# Side-chain substitutions in a minibinder against a bacterial F-box associated domain-containing protein

The surface covered by the binder ran along one helix of the target, a bacterial F-box associated domain-containing protein, and extended onto the preceding loop and the following strand. It combined nonpolar and aromatic side chains with charged ones. The binder was a helical miniprotein of 94 residues.

Target sequence: MAKFRAIHTIELKFDVDREEFEQFMLKEFLPAIKALPGCMDAELLRGYKGDLPGVARSKVDYAWITLWESVEANNKVWSRDGKHYTPESIMRVNAKLYHYAVNYTLVGGFEVVEG

Starting binder sequence: MKKEVKELLEEAYEVLYKAYDLLNDKDEPQNDEYENKLRFTLRALMYVLFELIDKLEEAVKNGEETKKIEKAIKKIIKAIKKVIKALKEYYKSQ

The two are predicted to dock like this:
């Protein structure tokens, strides 16, 4: 079965302490996601905003990326009764994310192509 | 813990779970800016309520005054109920 990655982007509210947000993601949010069945990895990426020549800049403040054992494993976690369902175990950390974010976007899901 | 504080906490959790259930009833994404704003606001208010619950429980544990925290919780519960009502009315009109 092909592994599956999901990618989200986050834009922060102007007055948010970015170090505080990063600690929330690393210490609370991502560990709660990694505890979900079939989640193999979860990682936070800071959008590059620098001026180094040849390096692509990010239009968003952050991305977080997960790796799942399969698309079926991801579906089993994020649905109930044929509908989207956010697991109760992450209800609180998910709500807390909206304290920091002004925008929160699911970019998409991607099946890993093995070489 | 005083009966009034216990009842307020029970109401706070009840409204949190009502909001949570409402948010799970519909698929994402939404194409409507009004709906999206209400759903975003509801999640933000749920976080505020979670934080106030923690503060109330800590104040009770420490024997501290709770009246200001109780008042804030009541305000947030009202706001959440108002957003829940607006979302339900929006969905009924669809």

All structures and outcomes described here were computed, and none was measured experimentally.

On the binder's first helix, Tyr17, Tyr20 and Asn24 met target Tyr85, Thr86, Glu88 and Met91. On its second, Phe40 lay against target Tyr98, Ala101 and Val102, Tyr47 against target Ala95, Lys96 and His99, and Phe50 against target Met91 and Arg92. Binder Glu51 and Asp54 formed salt bridges with that arginine. Each step modified the working design, meaning the best sequence obtained up to that point.

## 1. Y17H/F50E

The Y17H/F50E variant was predicted to bind far less avidly than the starting design. Binder Tyr17 had hydrogen-bonded to target Glu88, and both replaced rings had covered target Met91. The variant could not be placed reliably, so the loss of nonpolar cover was only a plausible explanation.

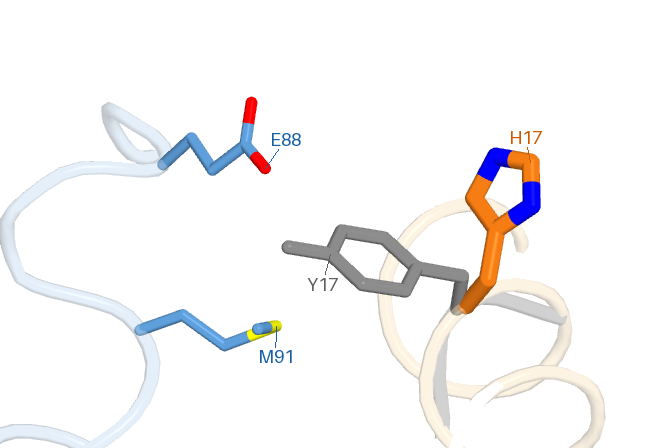
Y17H laid onto the earlier design's pose near Glu88 and Met91, with the old side chain gray, the new one orange and target residues blue. Throughout, dashed lines are the polar contacts of just the one model drawn; only those that persist from model to model count as bonds in the text.

## 2. Y17V/N24G

For Y17V/N24G, the computed affinity declined sharply, and no dependable binding geometry emerged. Valine could not reproduce the hydrogen bond from binder Tyr17 to target Glu88, nor glycine the one from binder Asn24 to the backbone of target Thr86. Both are also relatively poor helix formers, which may have contributed.

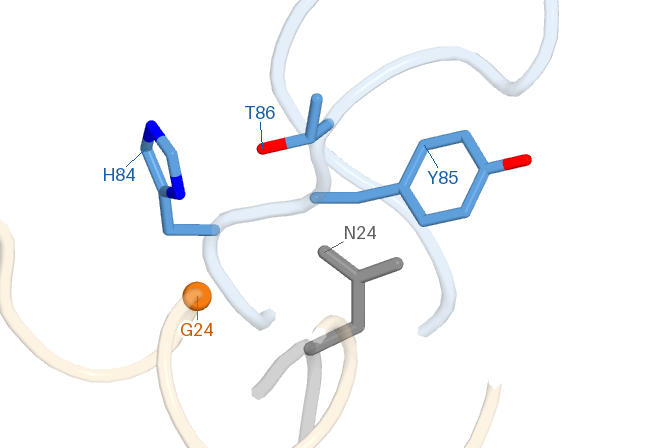
N24G beside target His84, Tyr85 and Thr86.

## 3. R43G

R43G strengthened the predicted interaction and entered the working design. Binder Arg43 had rested on target Tyr98, whereas glycine only grazed Tyr98 and Ala95. Binder Asn24 gained a hydrogen bond to target Thr86, binder Tyr20 switched its hydrogen bond from target Tyr85 to the Pro87 backbone, and binder Glu51 lost its salt bridge. Removing a long, charged side chain may have let the helices settle more favorably.

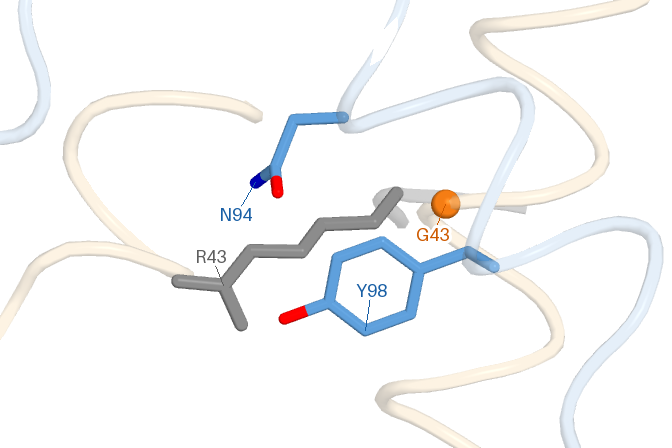
R43G near target Asn94 and Tyr98.

## 4. L23V/N36G/D54L

The L23V/N36G/D54L variant was expected to bind much less avidly than the working design. Binder Leu23 had contacted target Tyr98, binder Asn36 had hydrogen-bonded to the backbone of target Val102, and binder Asp54 had paired with target Arg92. The new side chains could supply neither polar interaction, but no credible complex was obtained and the cost could not be apportioned.

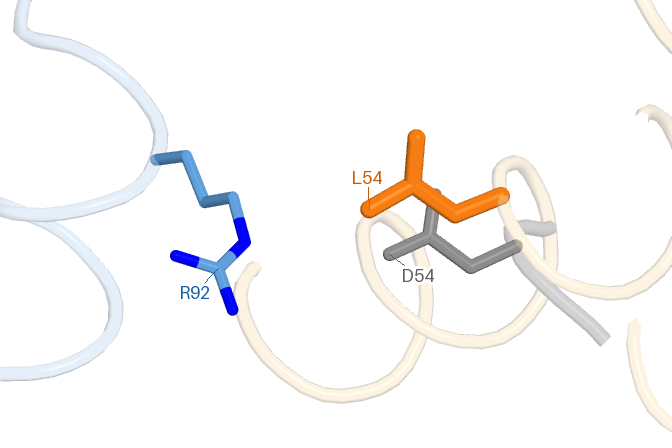
D54L opposite target Arg92.

## 5. E10K/Y17K/F40M

For E10K/Y17K/F40M, the modelled affinity held steady, and the substitutions were not adopted. Binder position 10 made no lasting contact either way, and Met40 kept the partners of Phe40, target Tyr98 and Ala101 through Tyr104. Binder Lys17 gave up target Glu88 and Met91, while Glu51 regained its salt bridge. The ring at position 17 thus appeared dispensable, unless other changes compensated.

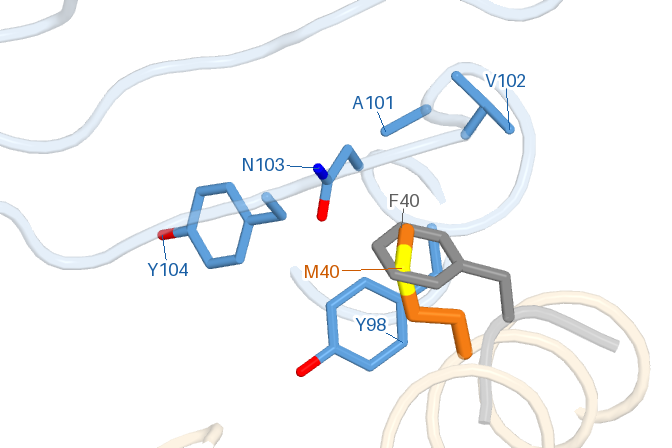
F40M against target Tyr98 and Ala101 through Tyr104.

## 6. Y17H/N24Q/A44V

Y17H/N24Q/A44V greatly weakened the predicted interaction. Binder His17 only brushed target Glu88, and Gln24 lost the hydrogen bonds to target Thr86. Binder Val44 came to rest on target Tyr98, while Asn36 lost its bond to target Val102. The longer amide at position 24 may have fitted the loop poorly, although it was not tested alone.

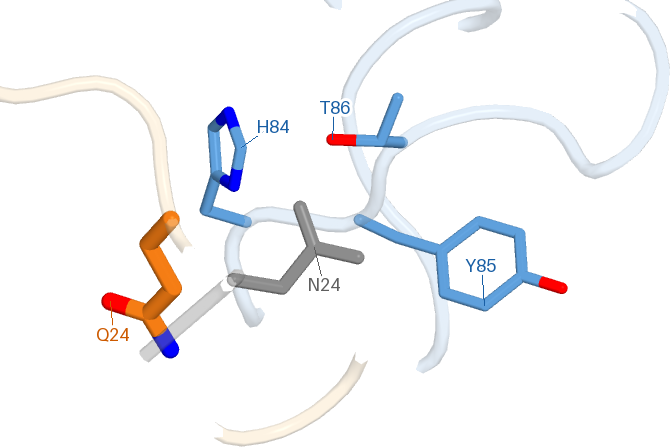
N24Q alongside target His84, Tyr85 and Thr86.

## 7. F50E

The F50E variant was predicted to bind far less avidly than the working design, and its position on the target was uncertain. Binder Phe50 had covered target Met91, Arg92 and Ala95. Although a glutamate might seem a natural partner for arginine, this site apparently needed a broad nonpolar face. This substitution alone could have accounted for the result of step 1.

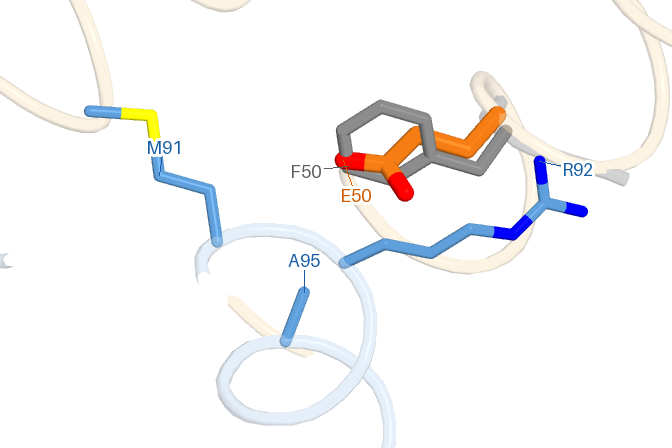
F50E with target Met91, Arg92 and Ala95.

## 8. Y17D/D21A

For Y17D/D21A, the computed affinity declined. Binder Asp17 kept only a marginal contact with target Met91, Ala21 lost a faint one with target Tyr85, and Asn36 no longer bonded to target Val102. Since lysine at position 17 had been tolerated in step 5, placing a negative charge near target Glu88 may have mattered more than losing the ring.

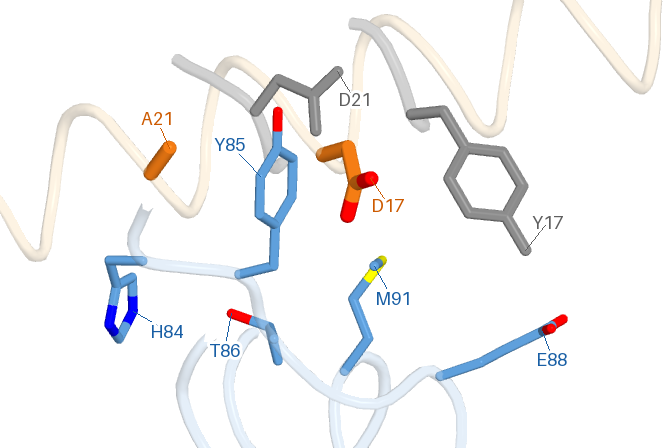
Y17D/D21A near target Tyr85, Glu88 and Met91.

## 9. Y47N

The effect of Y47N was to weaken the modelled interaction. Asparagine retained target Ala95 and Lys96 and added a hydrogen bond to the Ala95 backbone, but did not reach His99. The binder shifted, its Tyr17 moving from target Glu88 to Tyr85 and its Arg39 bonding to target Tyr98. The new hydrogen bonds seemingly could not replace the span of the aromatic ring.

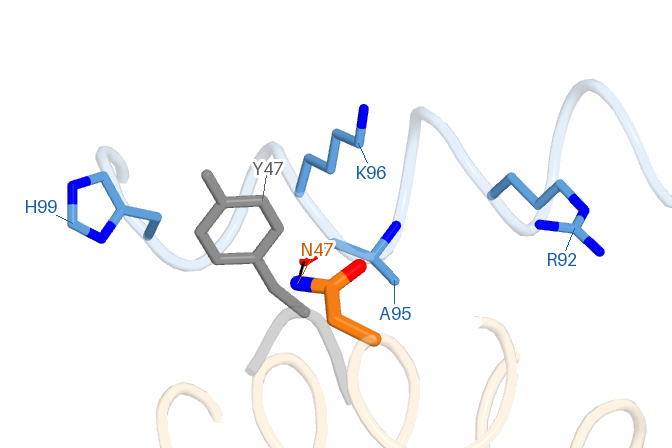
Y47N facing target Ala95, Lys96 and His99.

## 10. L23G/F40Y

The L23G/F40Y variant was expected to bind less avidly than the working design. Both binder positions lost contact with target Tyr98, and Tyr40 also lost target Asn103 and Tyr104, keeping Ala101 and Val102. The cause could have been a poorly accommodated hydroxyl, the missing leucine, or both.

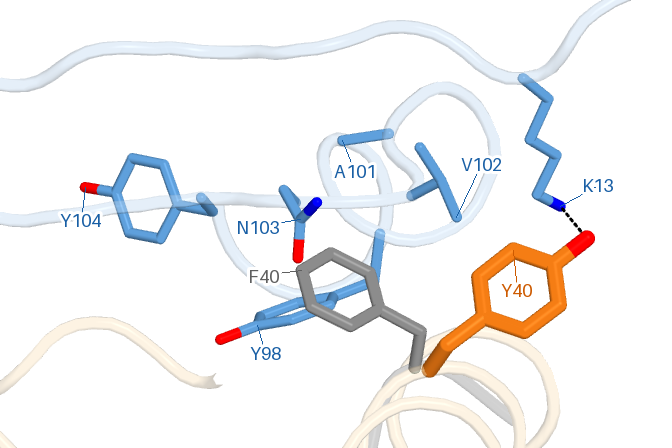
F40Y beside target Tyr98 and Ala101 through Tyr104.

## 11. M46L/Y47D/D54E

For M46L/Y47D/D54E, the predicted affinity fell steeply. Binder Leu46 lost the contact with target Met91, and Asp47 retained target Ala95 but not Lys96 or His99. Binder Glu54 preserved the salt bridge, but Tyr20 and Asn24 lost hydrogen bonds to the target backbone. As in step 9, reduced coverage of the target helix was a likely contributor.

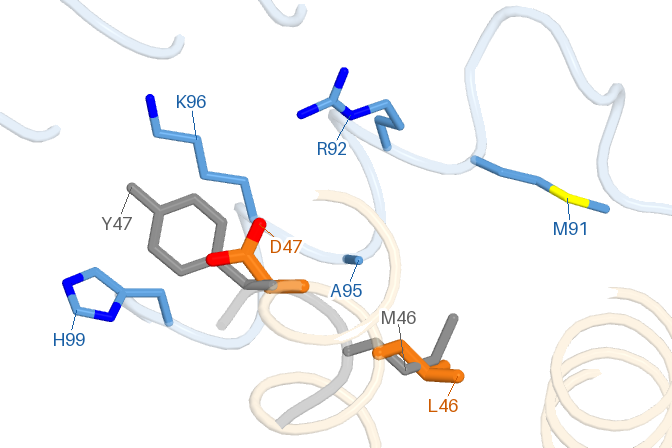
M46L/Y47D along target Met91, Ala95, Lys96 and His99.

## 12. F40V/D54E

F40V/D54E weakened the computed interaction. Of the broad target patch beneath binder Phe40, valine reached only Val102. Binder Glu54 again paired with target Arg92, now joined by binder Glu51. The contacts therefore pointed to the short valine, although a cost from D54E could not be excluded.

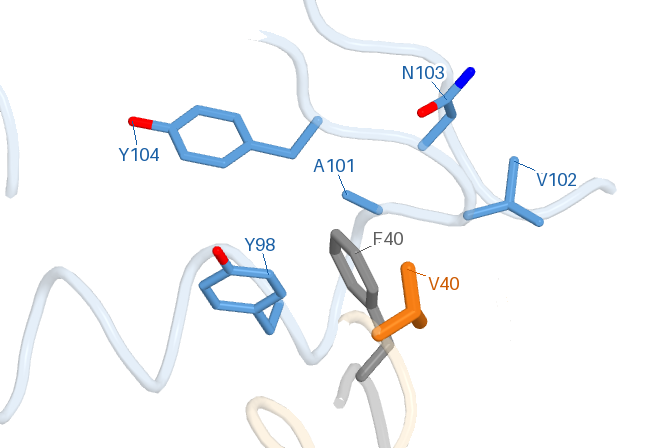
F40V near target Tyr98, Val102 and Tyr104.

## 13. D54W

The D54W variant was predicted to bind much less avidly than the working design, and it yielded no trustworthy complex. Tryptophan could not replace the salt bridge from binder Asp54 to target Arg92. Lost charge, added bulk or both may have been responsible; the leucine-containing variant of step 4 had also lacked this charge.

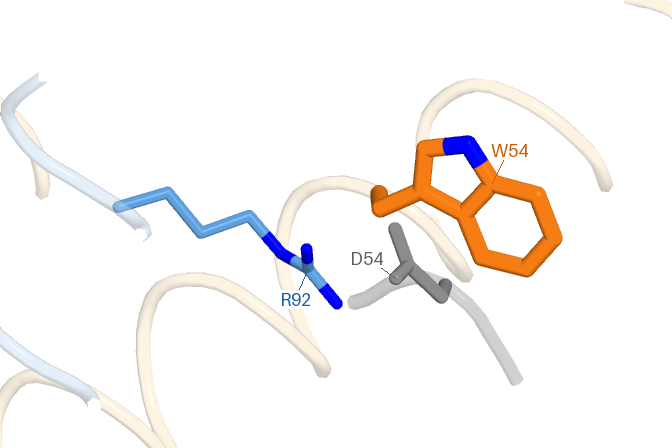
D54W next to target Arg92.

## 14. N24E/D25N/F50M

For N24E/D25N/F50M, the modelled affinity dropped markedly, and the binding arrangement was unresolved. Binder Asn24 had hydrogen-bonded to target Thr86, Asp25 had skimmed target Lys83, and Phe50 had lain on the target helix. Glutamate lacks the hydrogen-bond donor of an amide and methionine the flat face of a ring, so either could have contributed.

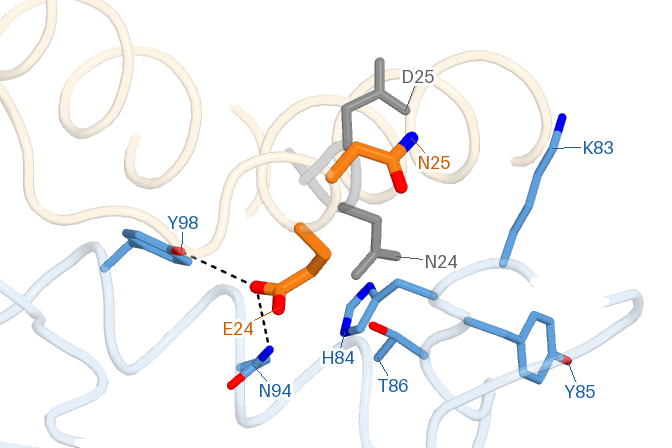
N24E/D25N by target Lys83 through Thr86.

## 15. Y13R/Y20F/A44S

Y13R/Y20F/A44S strengthened the predicted interaction, and all three substitutions were carried forward. Binder Tyr13 had made no persistent contact, whereas Arg13 formed a salt bridge with target Glu88, despite the nearby positive charge of target Arg92. Binder Phe20 lost the hydrogen bond to target Pro87 but added Asn94 to its contacts with Thr86 and Met91. Binder Ser44 remained peripheral.

Elsewhere, binder Arg39 bonded to target Tyr98 and Phe50 reached target Glu88, while binder Tyr17 and Asn24 lost some contacts. The new charge pair was a plausible source of the gain, but no variant isolated it.

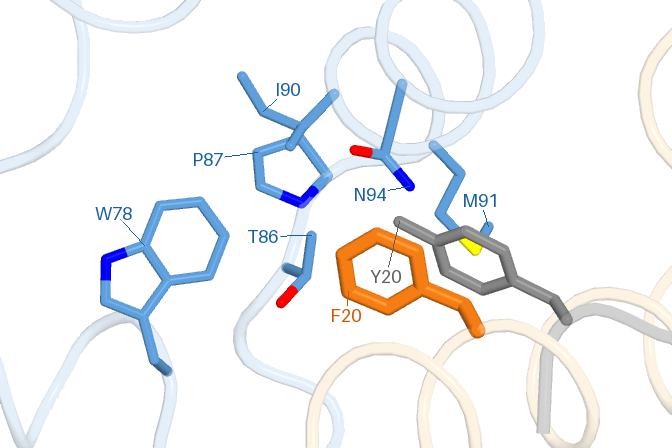
Y20F among target Trp78, Thr86, Pro87, Met91 and Asn94.

## 16. P29Q/F50M

The P29Q/F50M variant was expected to bind far less avidly than the new working design. Binder loop position 29 stayed at the fringe, near target Thr105. Binder Met50 kept target Met91 and Arg92, with a backbone hydrogen bond to the latter, but lost Glu88 and Ala95. This again suggested a need for the ring, although removing proline might also have loosened the loop.

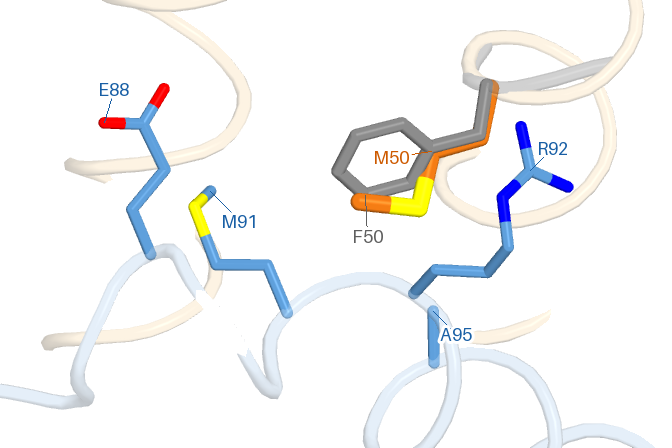
F50M over target Glu88, Met91, Arg92 and Ala95.

## 17. E28Q/F40M

For E28Q/F40M, the computed affinity improved, and both substitutions joined the working design. Binder position 28 had no stable target contact before or after, and Met40 touched the same residues as Phe40. The contacts did not explain the gain, and neither substitution could be credited alone.

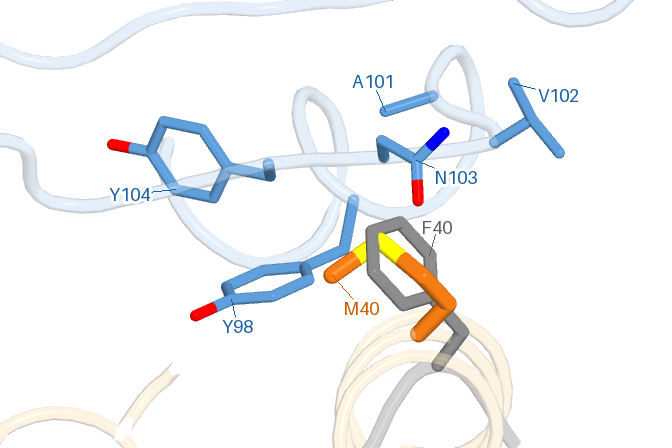
F40M with target Tyr98, Ala101, Val102, Asn103 and Tyr104.

## 18. F20E

F20E weakened the modelled interaction. Glutamate hydrogen-bonded to target Thr86 and stayed against Met91, but lost Trp78 and Asn94. Binder Asn24 exchanged its bond to the target Trp78 backbone for one to Thr86, and binder Arg39 lost its bond to target Tyr98. A carboxylate was probably ill suited to this partly nonpolar site, where it would have to shed water.

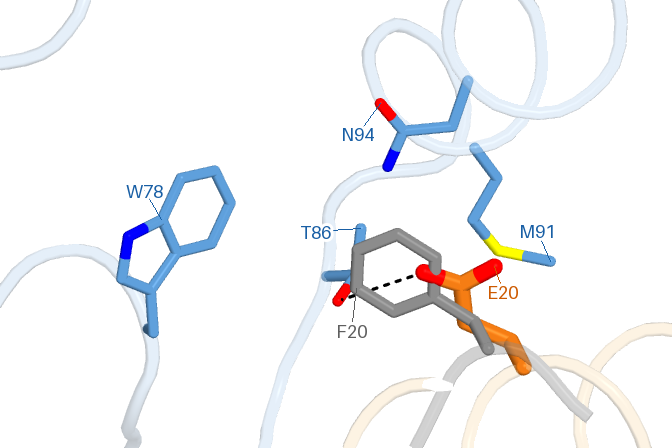
F20E amid target Trp78, Thr86, Met91 and Asn94.

## 19. F20Y/M40F/S44N

The F20Y/M40F/S44N variant was predicted to bind less avidly than the working design. Binder Asn44 gained hydrogen bonds to target Lys13 and the Tyr98 backbone, and Phe40 kept the partners of methionine. However, binder Tyr20 lost target Trp78, and the bonds from binder Asn24 and Arg39 to target Trp78 and Tyr98 disappeared. These losses may have outweighed the gains.

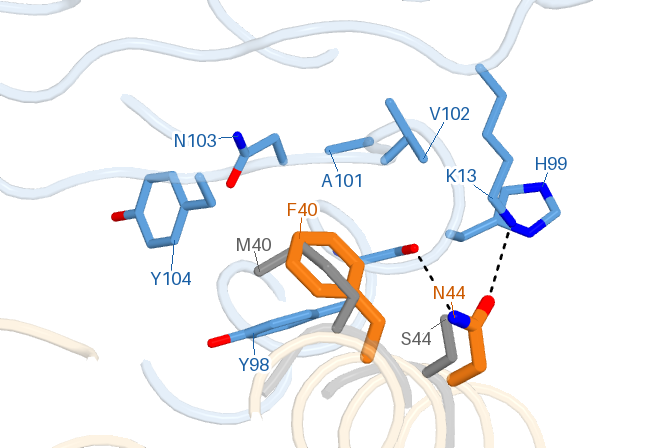
M40F/S44N near target Lys13, Tyr98, His99 and Val102.

## The final design and the preferences of the target

The best design overall came from step 17. It carried Y13R/Y20F/E28Q/F40M/R43G/A44S and was predicted to bind far more strongly than the starting design, through a confidently modelled interface.

Final binder sequence: MKKEVKELLEEAREVLYKAFDLLNDKDQPQNDEYENKLRMTLGSLMYVLFELIDKLEEAVKNGEETKKIEKAIKKIIKAIKKVIKALKEYYKSQ

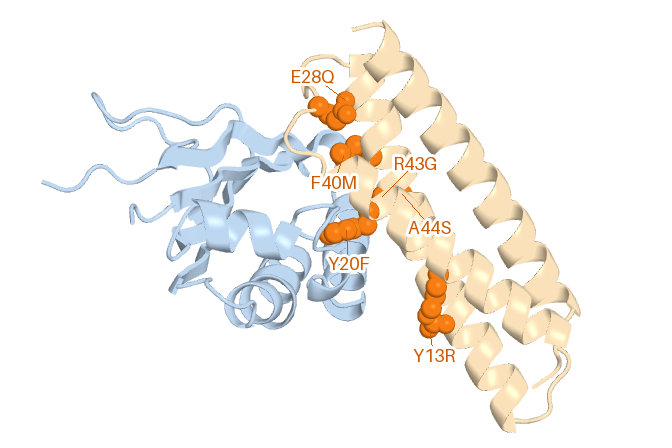
The final complex, with the target pale blue, the binder pale orange and the side chains that differ from the start as orange spheres.

The predictions favored aromatic coverage of the target helix and its surroundings: binder Phe50 over target Glu88, Met91, Arg92 and Ala95, binder Tyr47 across target Ala95, Lys96 and His99, and binder Phe20 against target Trp78, Thr86, Met91 and Asn94. A single polar replacement at each position lowered the predicted affinity, most severely at position 50. At binder position 40, methionine or phenylalanine spanned target Tyr98 and the adjoining strand, and at position 43 glycine was preferred to arginine.

Around this core, the predictions favored an acidic residue at binder position 54 for target Arg92. With less direct support, they favored binder Arg13 opposite target Glu88, and binder Asn24 and Asn36 as partners for the target backbone. Binder Asp25 and Arg39 completed the polar rim at target Arg80 and Tyr98. The predictions argued against carboxylates in place of the core rings, a short side chain at position 40, a hydrophobic one at position 54, and hydrogen bonds gained at the expense of broad nonpolar contact.